Target, a sigma factor from Paenibacillus (possibly one domain of it): MITTNVSSFNPDTLNHIFNFILRGVNEEDREDVKQDSIVQILTAIHKGNIKKDISTFSHTVIKRSVVDYYT

Starting binder, a nanobody: QVQLVESGGGLVQAGDSLRLSCAASGRTSSIRLMAWFRQAPGKEREFVAAILTSPDLTYYADSVRGRFTISKDNAKNTVNLRMNSLKSEDTAIYYCAAGRDLYAIFYNRAENYDYWGQGTQVTVSS

This is the structural model for those sequences.
């Protein structure tokens, strides 16, 4: 069972994921997409809804946030 | 260009409660979270608690969890810290901080916050 509090997230790993995925996002939108993604990650931590490893979960959320931002 | 002003500090005895307030003014629309840090003599500023502007999520250092409560009043741009069951180790200067980047919550470090108040002294005598 994966620990679901904020201290379980390695900030450097999360930053790497952001840098990778956001390269495909228009530069003017990157900050907003990043902040939207962080809200979703923090909300999931609060609700205890993280059932996968942290890296897989973070990739999924950030990719979803990109899609959501443009729809 | 955000100004933060803390109030409510003072001298209390162990076991007492105290309420700190932080009023934000200026260009506050870019603020995504507010936090309290504290600094005891000879130590670095340490994270105490944070609250997001939206949604209403709160975070606490382990040393204060269950004793301190952070809350906000969006109408007044004010963040409060209610401190119960105070101990001598809670003695410190308490600083209000505000951040534009929610990433700050993952580090719990002062360098990730953009705006700072002047601090208010809390002294807990045994």
């Amino acid at each position: 069972m994966i620990t679901t509090n904020v201290s379980s997230f390695n900030p450097d790993t999360l930053n790497h994921i952001f840098n990778f995925i956001l390269r495909g996002v228009n530069e003017e939108d990157r900050e907003d997409v990043k902040q939207d993604s962080i809200v979703q990650i923090l909300t999931a931590i609060h609700k205890g809804n993280i059932k996968k490893d942290i890296s897989t979960f973070s990739h999924t959320v950030i990719k979803r946030s990109v899609v959501d931002y443009y729809t | 260009q955000v100004q933060l002003v803390e109030s409510g500090g003072g001298l209390v005895q162990a076991g007492d409660s105290l309420r700190l307030s932080c009023a934000a003014s200026g260009r506050t629309s870019s603020i995504r979270l507010m936090a309290w840090f504290r600094q005891a003599p000879g130590k670095e500023r340490e994270f105490v608690a944070a609250i997001l502007t939206s949604p209403d999520l709160t975070y606490y250092a382990d040393s204060v969890r269950g004793r301190f409560t952070i809350s906000k009043d969006n109408a007044k741009n004010t963040v409060n810290l209610r401190m119960n069951s105070l101990k001598s180790e809670d003695t410190a200067i308490y600083y209000c901080a505000a951040g534009r980047d929610l990433y700050a919550i993952f580090y719990n470090r002062a360098e990730n916050y953009d705006y700072w108040g002047q601090g208010t002294q809390v002294t807990v005598s045994s």

Every structure described here is a computer model, and every effect on binding is a model's estimate of the interface, not a laboratory measurement. Residues are numbered sequentially along each chain, not by an antibody scheme.

## Mutant 1: Y103F

Tyr103 sits in the binder's CDR3. Its ring lies against the target's Pro11, Leu14, Asn15, Phe18, Lys34 and Ile38, and its side chain hydrogen-bonds to the backbone of Pro11 and Asn15. The mutation Y103F removes only the hydroxyl group.

The mutant is predicted to be beneficial and becomes the incumbent. Phe103 keeps all six neighbours but gives up both hydrogen bonds. Elsewhere, the binder's Asp101 loses its salt bridge with the target's Lys34, and Phe106 loses its contact with Pro11. A likely reason for the gain is that phenylalanine suits a largely nonpolar site, having no hydroxyl to strip of water.

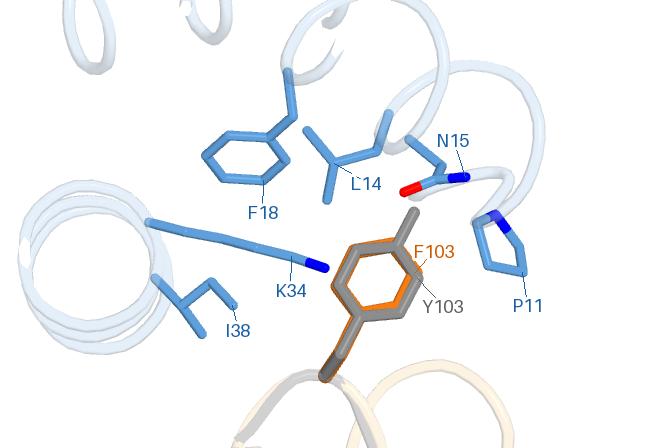
Y103F in close-up, with the old side chain gray, the new one orange and the target's Pro11, Leu14, Asn15, Phe18, Lys34 and Ile38 blue. The close-ups each come from a single predicted structure, whose polar contacts are dashed; some don't hold up in repeat predictions, and the text doesn't count them.

## Mutant 2: R32P and P55T

Two mutations arrive together. In the incumbent, Arg32 of CDR1 forms a salt bridge with the target's Asp32 and rests against Gln35. Pro55 of CDR2 touches the target's Val39. R32P replaces a long charged side chain with a small rigid one; P55T introduces a small polar one.

By the score this mutant is inferior, and the incumbent stays. Pro32 makes no lasting contact with the target, and Thr55 only grazes Val39. The binder's Tyr59 does gain a contact with Leu42 and a hydrogen bond to its backbone, but this does not rescue the score. Proline has no charge with which to answer Asp32, which probably contributes, though the two mutations are not separated.

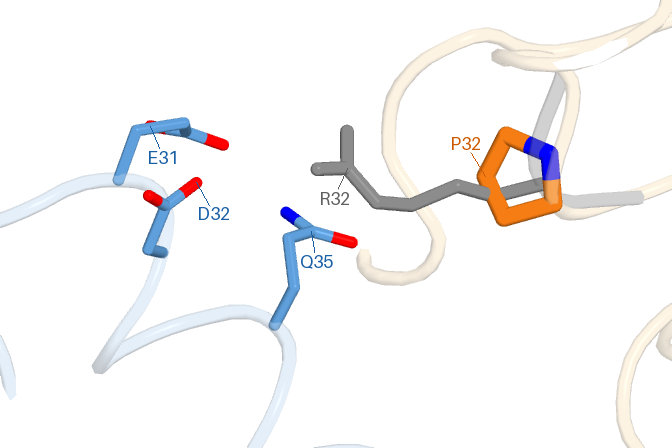
R32P in close-up, with the target's Glu31, Asp32 and Gln35.

## Mutant 3: L102T and I105F

Both mutations fall in CDR3. Leu102 hydrogen-bonds through its backbone to the target's Gln35 and places its side chain on Ile38. Ile105 contacts the target's Leu42. L102T makes the first side chain smaller and more polar; I105F makes the second larger and aromatic.

The mutant is predicted to be strongly deleterious, so the incumbent is unchanged. The model does not place either new residue against the target with any confidence, so no new contacts can be read. Threonine offers less nonpolar surface to Ile38, which may matter, but the pair leaves the blame undivided.

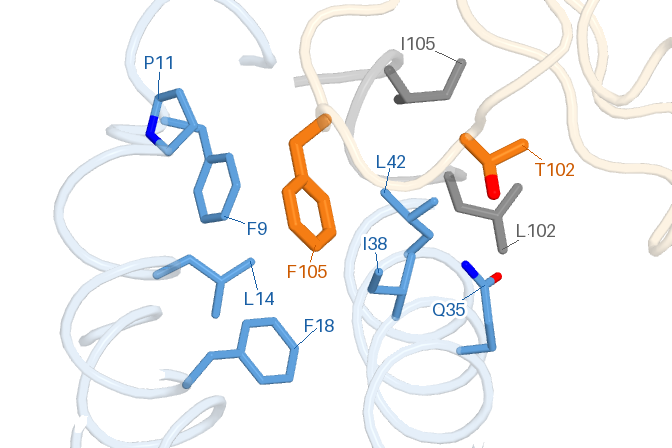
L102T and I105F in close-up, with the target's Phe9, Pro11, Leu14, Phe18, Gln35, Ile38 and Leu42.

## Mutant 4: L57F and Y107N

Leu57 in CDR2 lies against the target's Leu42 and His46, while Tyr107 in CDR3 touches Pro11. L57F supplies an aromatic ring, and Y107N exchanges one for a small polar side chain.

Superior by the score, this mutant becomes the incumbent. Phe57 keeps Leu42 and His46 and adds Thr43; Asn107 still touches Pro11. The salt bridge between the binder's Asp101 and the target's Lys34 returns. There are losses too: Leu52 leaves Leu42, Pro55 leaves Val39 and Phe103 leaves Phe18. The larger ring at 57 plausibly helps by covering more of the target, but neither mutation is tested alone here.

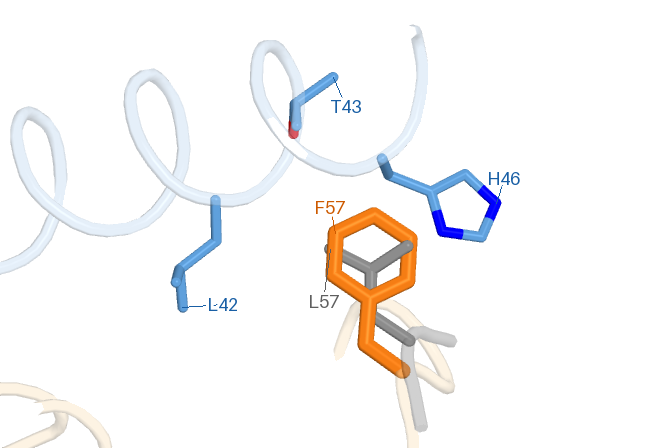
L57F in close-up, with the target's Leu42, Thr43 and His46.

## Mutant 5: F57S

This single mutation returns to position 57, where the incumbent's Phe57 contacts the target's Leu42, Thr43 and His46. Serine is small and polar.

F57S is predicted to be deleterious, and the incumbent stands. Ser57 has no lasting contact with the target, although the neighbouring Pro55 regains Val39. The likely reason is size: serine is too short to replace the surface that the ring covers.

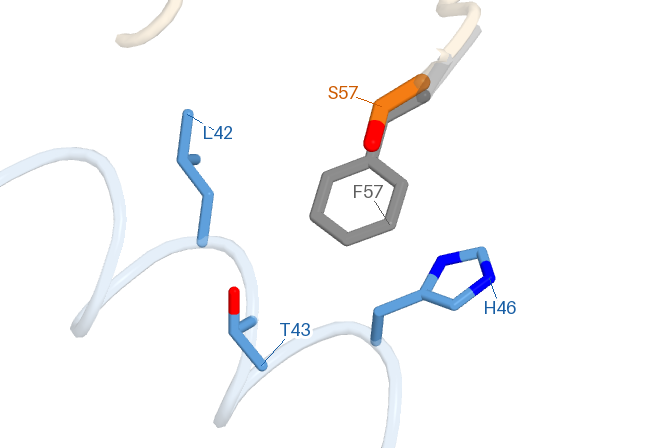
F57S in close-up, with the target's Leu42, Thr43 and His46.

## Mutant 6: S54I

Ser54, also in CDR2, does no more than brush the target's Val39. S54I puts a larger, nonpolar side chain in its place.

The prediction is neutral, and the incumbent is retained. Ile54 brushes Val39 just as lightly as serine did. The position appears to lie at the margin of the interface, where added bulk finds little to cover.

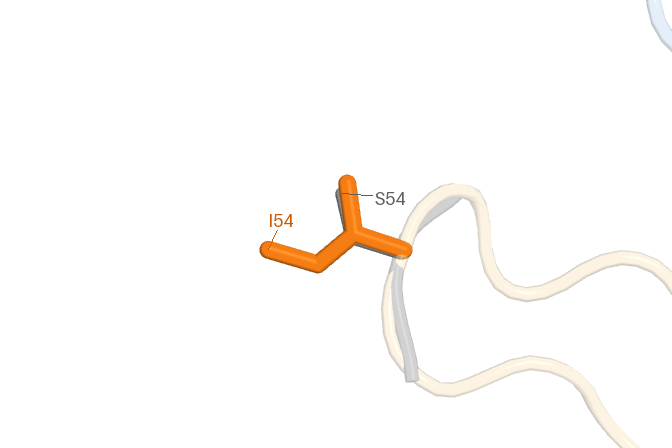
S54I in close-up, with no target residue near enough to be drawn.

## Mutant 7: Y59N and F103W

Tyr59 in CDR2 contacts the target's Val6. Phe103 in CDR3 lies against Pro11, Leu14, Asn15, Lys34 and Ile38. Y59N removes an aromatic ring, whereas F103W enlarges one.

Together the mutations are predicted to be deleterious, and the incumbent remains. Asn59 only skims Val6. Trp103 keeps its predecessor's neighbours and adds Phe18, so its own contacts do not explain the loss. Around them, Leu52 gains Leu42, Phe57 exchanges Thr43 and His46 for Val6 and Ile45, and Asp101 loses its salt bridge with Lys34. The smaller, more polar Asn59 may be part of the problem, but the pair does not isolate it.

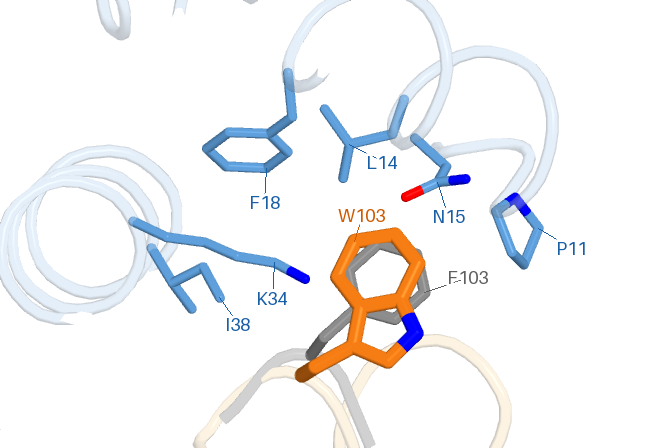
F103W in close-up, with the target's Pro11, Leu14, Asn15, Phe18, Lys34 and Ile38.

## Mutant 8: F106P

Phe106 in CDR3 has the widest nonpolar footprint in the incumbent, touching the target's Val6, Phe9, Leu14, Ile38, Ile41 and Leu42. F106P replaces the ring with a compact proline.

The mutation is predicted to be strongly deleterious; the incumbent stays. Pro106 keeps Phe9 and gains Pro11, but the other five contacts vanish. Nearby, Ile105 loses Leu42 and Asn107 loses Pro11, while Phe103 gains Phe18. Proline is probably too small to fill the space that phenylalanine occupies among these nonpolar residues.

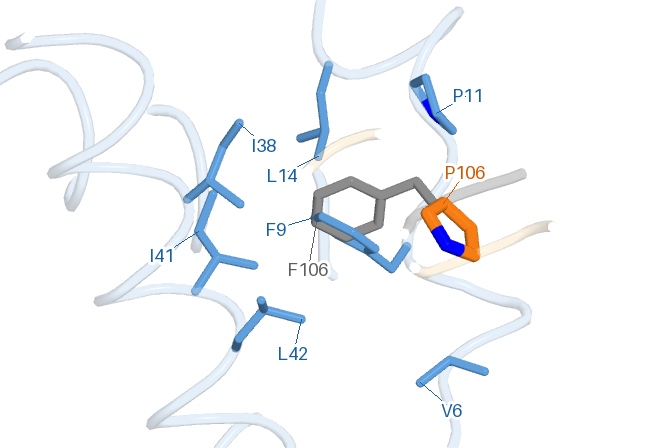
F106P in close-up, with the target's Val6, Phe9, Pro11, Leu14, Ile38, Ile41 and Leu42.

## Mutant 9: L102F

Leu102 contacts the target's Ile38 and holds Gln35 with a backbone hydrogen bond. L102F is a single mutation from one nonpolar side chain to a larger, aromatic one.

It is neutral by the score, so the incumbent carries on. Phe102 keeps the backbone hydrogen bond and the contact with Ile38, and also reaches Gln35 and Val39. Both side chains are nonpolar, which may be why they serve about equally well; the additional contacts bring no predicted gain.

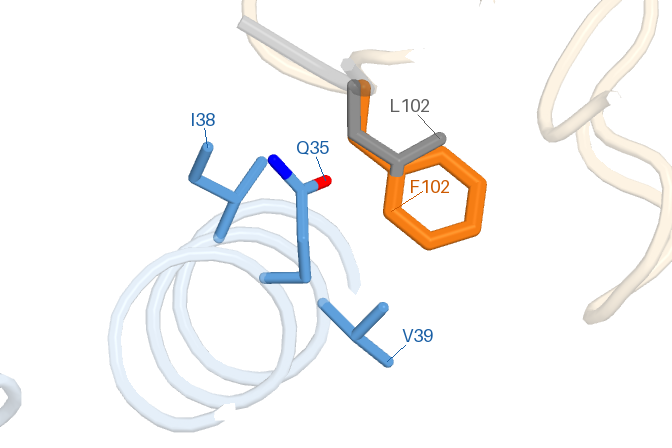
L102F in close-up, with the target's Gln35, Ile38 and Val39.

## Mutant 10: L102N and F106Y

Here position 102 changes along with position 106. Leu102 has the contacts just described, and Phe106 still covers Val6, Phe9, Leu14, Ile38, Ile41 and Leu42 on the target. L102N brings in a polar side chain; F106Y adds a hydroxyl to the ring.

The mutant is strongly inferior by the score, leaving the incumbent in place. The whole binder shifts on the target. Asn102 keeps the backbone hydrogen bond to Gln35, adds one from its side chain, and touches Val39 instead of Ile38. Tyr106 hydrogen-bonds to the backbone of Val6 but retains only Val6, Phe9 and Leu42 as neighbours. In CDR2, Phe57 loses Leu42 and His46. The added polarity probably suits this nonpolar site poorly, though which mutation moves the binder is unknown.

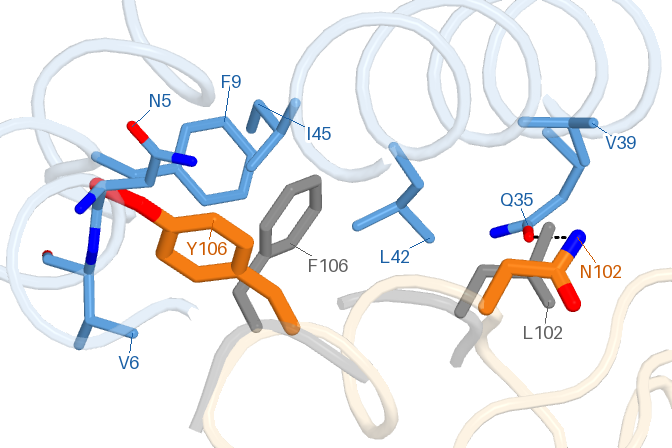
F106Y and L102N in close-up, the old binder laid onto the new pose, with the target's Asn5, Val6, Phe9, Gln35, Val39, Leu42 and Ile45.

## Mutant 11: Y59T and F106W

Tyr59 contacts the target's Val6, and Phe106 keeps its broad nonpolar footprint. Y59T removes a ring; F106W installs a bigger one.

This pair is predicted to be strongly deleterious, and the incumbent holds. Thr59 makes no lasting contact. Trp106 keeps every neighbour of Phe106 and adds Pro11, yet Phe57 loses Thr43, Phe103 loses Lys34 and Asn107 loses Pro11. The contacts do not account for so large a fall. Tryptophan's extra bulk may strain a site that accommodates phenylalanine, but the loss at 59 could contribute as well.

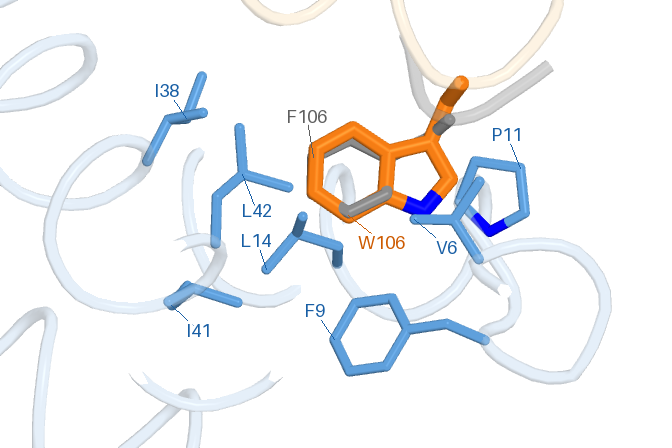
F106W in close-up, with the target's Val6, Phe9, Pro11, Leu14, Ile38, Ile41 and Leu42.

## Mutant 12: F103Y

F103Y restores the hydroxyl at position 103, now beside Phe57 and Asn107. The incumbent's Phe103 lies against the target's Pro11, Leu14, Asn15, Lys34 and Ile38.

The mutation is predicted to be deleterious, and the incumbent is kept. Tyr103 hydrogen-bonds to the backbone of Pro11 but touches only Pro11 and Asn15, losing Leu14, Lys34 and Ile38. As with the first mutant, the hydrogen bond seems not to repay the cost of placing a polar group in a mainly nonpolar site.

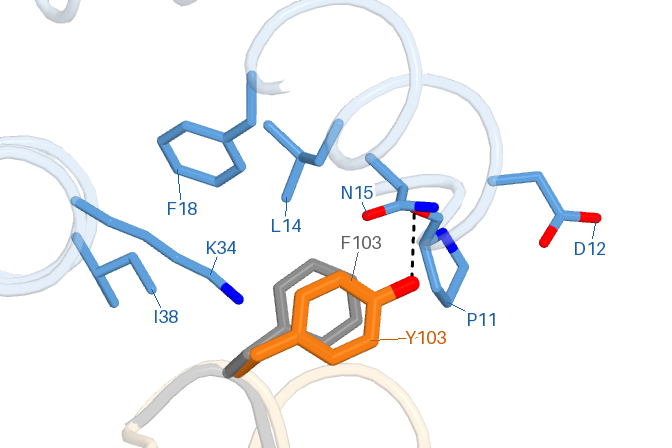
F103Y in close-up, with the target's Pro11, Asp12, Leu14, Asn15, Phe18, Lys34 and Ile38.

## Mutant 13: R32K and D101T

Arg32 pairs with the target's Asp32 and rests on Gln35. Asp101 in CDR3 forms a salt bridge with Lys34 and a hydrogen bond to Gln35, despite lying near the like-charged Glu31. R32K preserves the positive charge; D101T removes the negative one.

The score rates the mutant inferior, and the incumbent stays. Lys32 merely grazes Gln35 and loses the salt bridge. Thr101 hydrogen-bonds to Glu31 and Gln35, but without a charge it cannot form a salt bridge with Lys34. Losing both ionic pairs is a plausible cause, with the share of each unresolved.

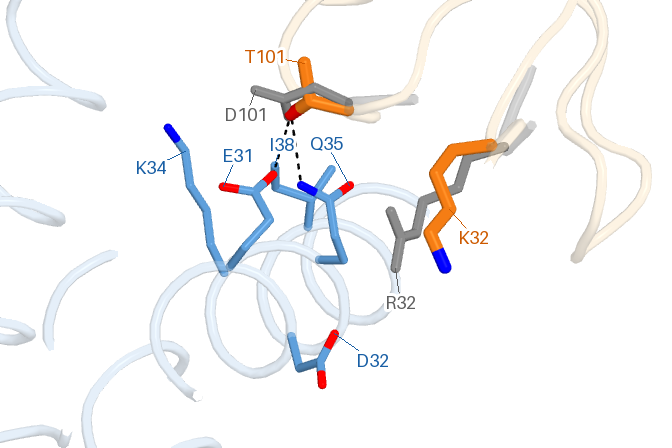
D101T and R32K in close-up, with the target's Glu31, Asp32, Lys34, Gln35 and Ile38.

## Mutant 14: L52V and S54I

Both mutations lie in CDR2. Leu52 just grazes the target's Leu42, and Ser54 just grazes Val39. L52V shortens a nonpolar side chain, while S54I repeats a mutation already seen alone.

The pair is predicted to be beneficial and becomes the incumbent. Val52 now makes firm contact with Leu42, and Pro55 reaches Val39 and Leu42. Phe57 gains Val6 while giving up Thr43 and His46, and Phe106 loses Leu42. Ile54 still only grazes Val39. Since S54I was neutral by itself in the same background, L52V probably matters, either alone or in combination; why the shorter side chain should do better is not clear from the contacts.

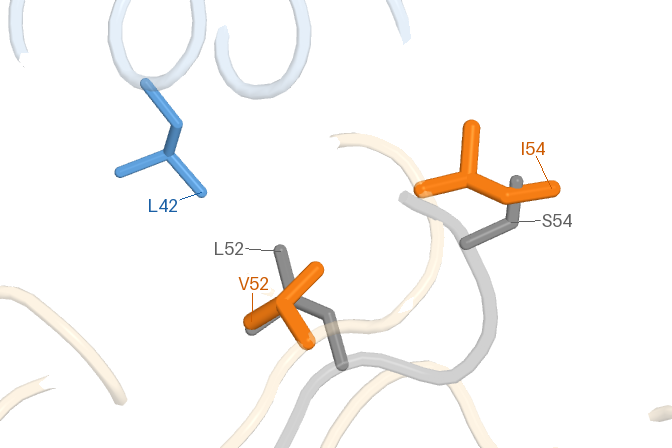
L52V and S54I in close-up, with the target's Leu42.

## Mutant 15: L102Y and F106N

Leu102 retains its contact with Ile38 and its backbone hydrogen bond to Gln35. Phe106 covers the target's Val6, Phe9, Leu14, Ile38 and Ile41. L102Y brings a larger ring with a hydroxyl, and F106N a small polar side chain.

The mutant is predicted to be strongly deleterious, and the incumbent remains. Neither new residue is placed confidently, so their contacts cannot be described. Asparagine is a poor chemical match for the nonpolar residues around 106, a likely contributor, though the effect of L102Y is not isolated.

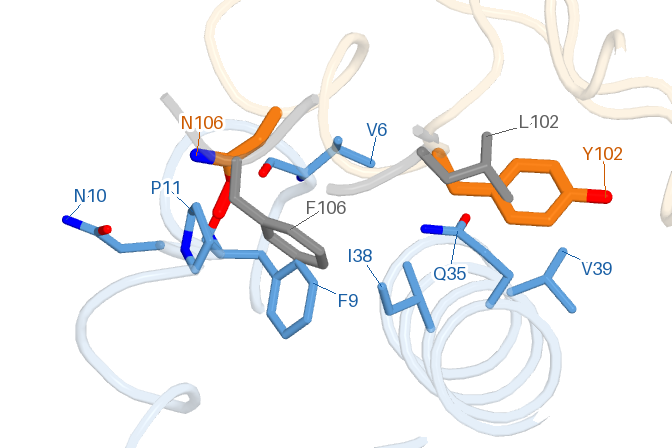
F106N and L102Y in close-up, with the target's Val6, Phe9, Asn10, Pro11, Gln35, Ile38 and Val39.

## Mutant 16: P55F and D101M

Pro55 touches the target's Val39 and Leu42. Asp101 has its salt bridge with Lys34 and hydrogen bond to Gln35, with Glu31 nearby. P55F adds an aromatic ring, and D101M trades charge for a nonpolar chain.

Inferior by the score, the mutant leaves the incumbent standing. Phe55 keeps Leu42 but loses Val39, and Met101 touches only Glu31. Ile54 gains Val39 and Arg100 gains a backbone hydrogen bond to Gln35, while Arg32, Val52 and Tyr59 lose Gln35, Leu42 and Asn5 respectively. Methionine cannot pair with Lys34, which probably hurts, but P55F may share the blame.

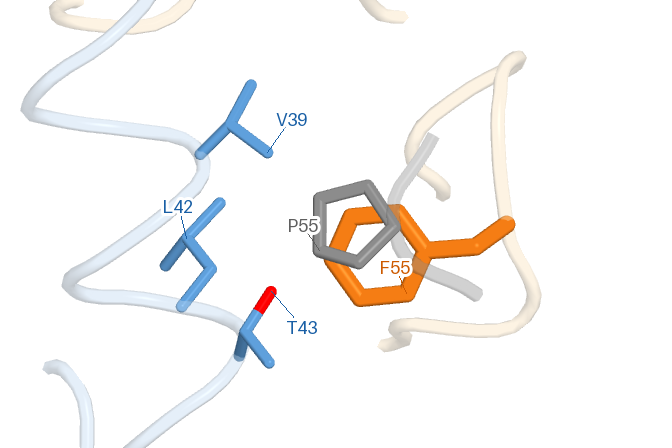
P55F in close-up, with the target's Val39, Leu42 and Thr43.

## The final design

The last incumbent is the overall best, and is predicted to be strongly superior to the starting binder. It carries Y103F, L57F, Y107N, L52V and S54I.

Final binder: QVQLVESGGGLVQAGDSLRLSCAASGRTSSIRLMAWFRQAPGKEREFVAAIVTIPDFTYYADSVRGRFTISKDNAKNTVNLRMNSLKSEDTAIYYCAAGRDLFAIFNNRAENYDYWGQGTQVTVSS

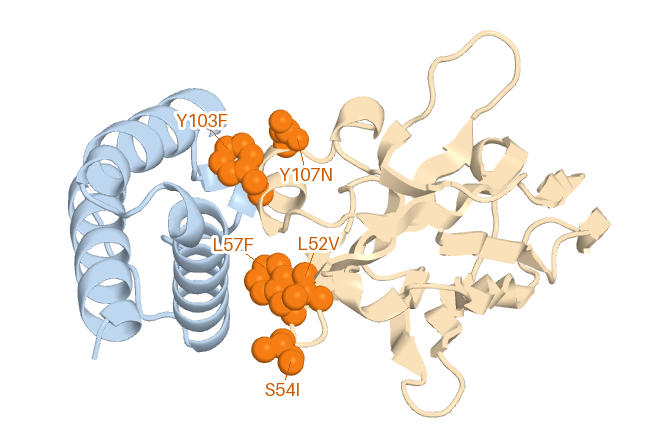
The whole final complex, with the target pale blue, the binder pale orange and the side chains that differ from the start shown as orange spheres.

## What this target wants from a binder

The predictions favor a nonpolar core from CDR3, flanked by CDR2 and edged with charge. Phe106 is its centre, set among Val6, Phe9, Leu14, Ile38 and Ile41. Proline alone is strongly deleterious there, and mutants with tyrosine, tryptophan or asparagine fare as badly, though each carries a second mutation. Position 103 favors phenylalanine over tyrosine in both directions of exchange; tryptophan is tested only alongside Y59N.

At 102, leucine and phenylalanine score alike, so a plain nonpolar side chain is the safe choice. Threonine, asparagine and tyrosine appear only in strongly deleterious pairs. Ile105 is also best kept, on the thinner evidence of one such pair.

In CDR2, position 57 wants a large nonpolar side chain: phenylalanine clearly beats serine, while its edge over leucine is confounded with Y107N. Valine at 52 is favored in company with Ile54, a position that is itself tolerant. Tyr59 and Pro55 look worth keeping, although their replacements were always paired with other mutations.

At the rim, Arg32 and Asp101 can answer the target's Asp32 and Lys34. Every mutant that alters them is deleterious, but always in a pair, so preserving these charges is a sensible default, not a proven rule. Above all, the predictions advise against small or polar replacements in the nonpolar core, and against assuming that a new hydrogen bond or a bigger ring must improve the binder.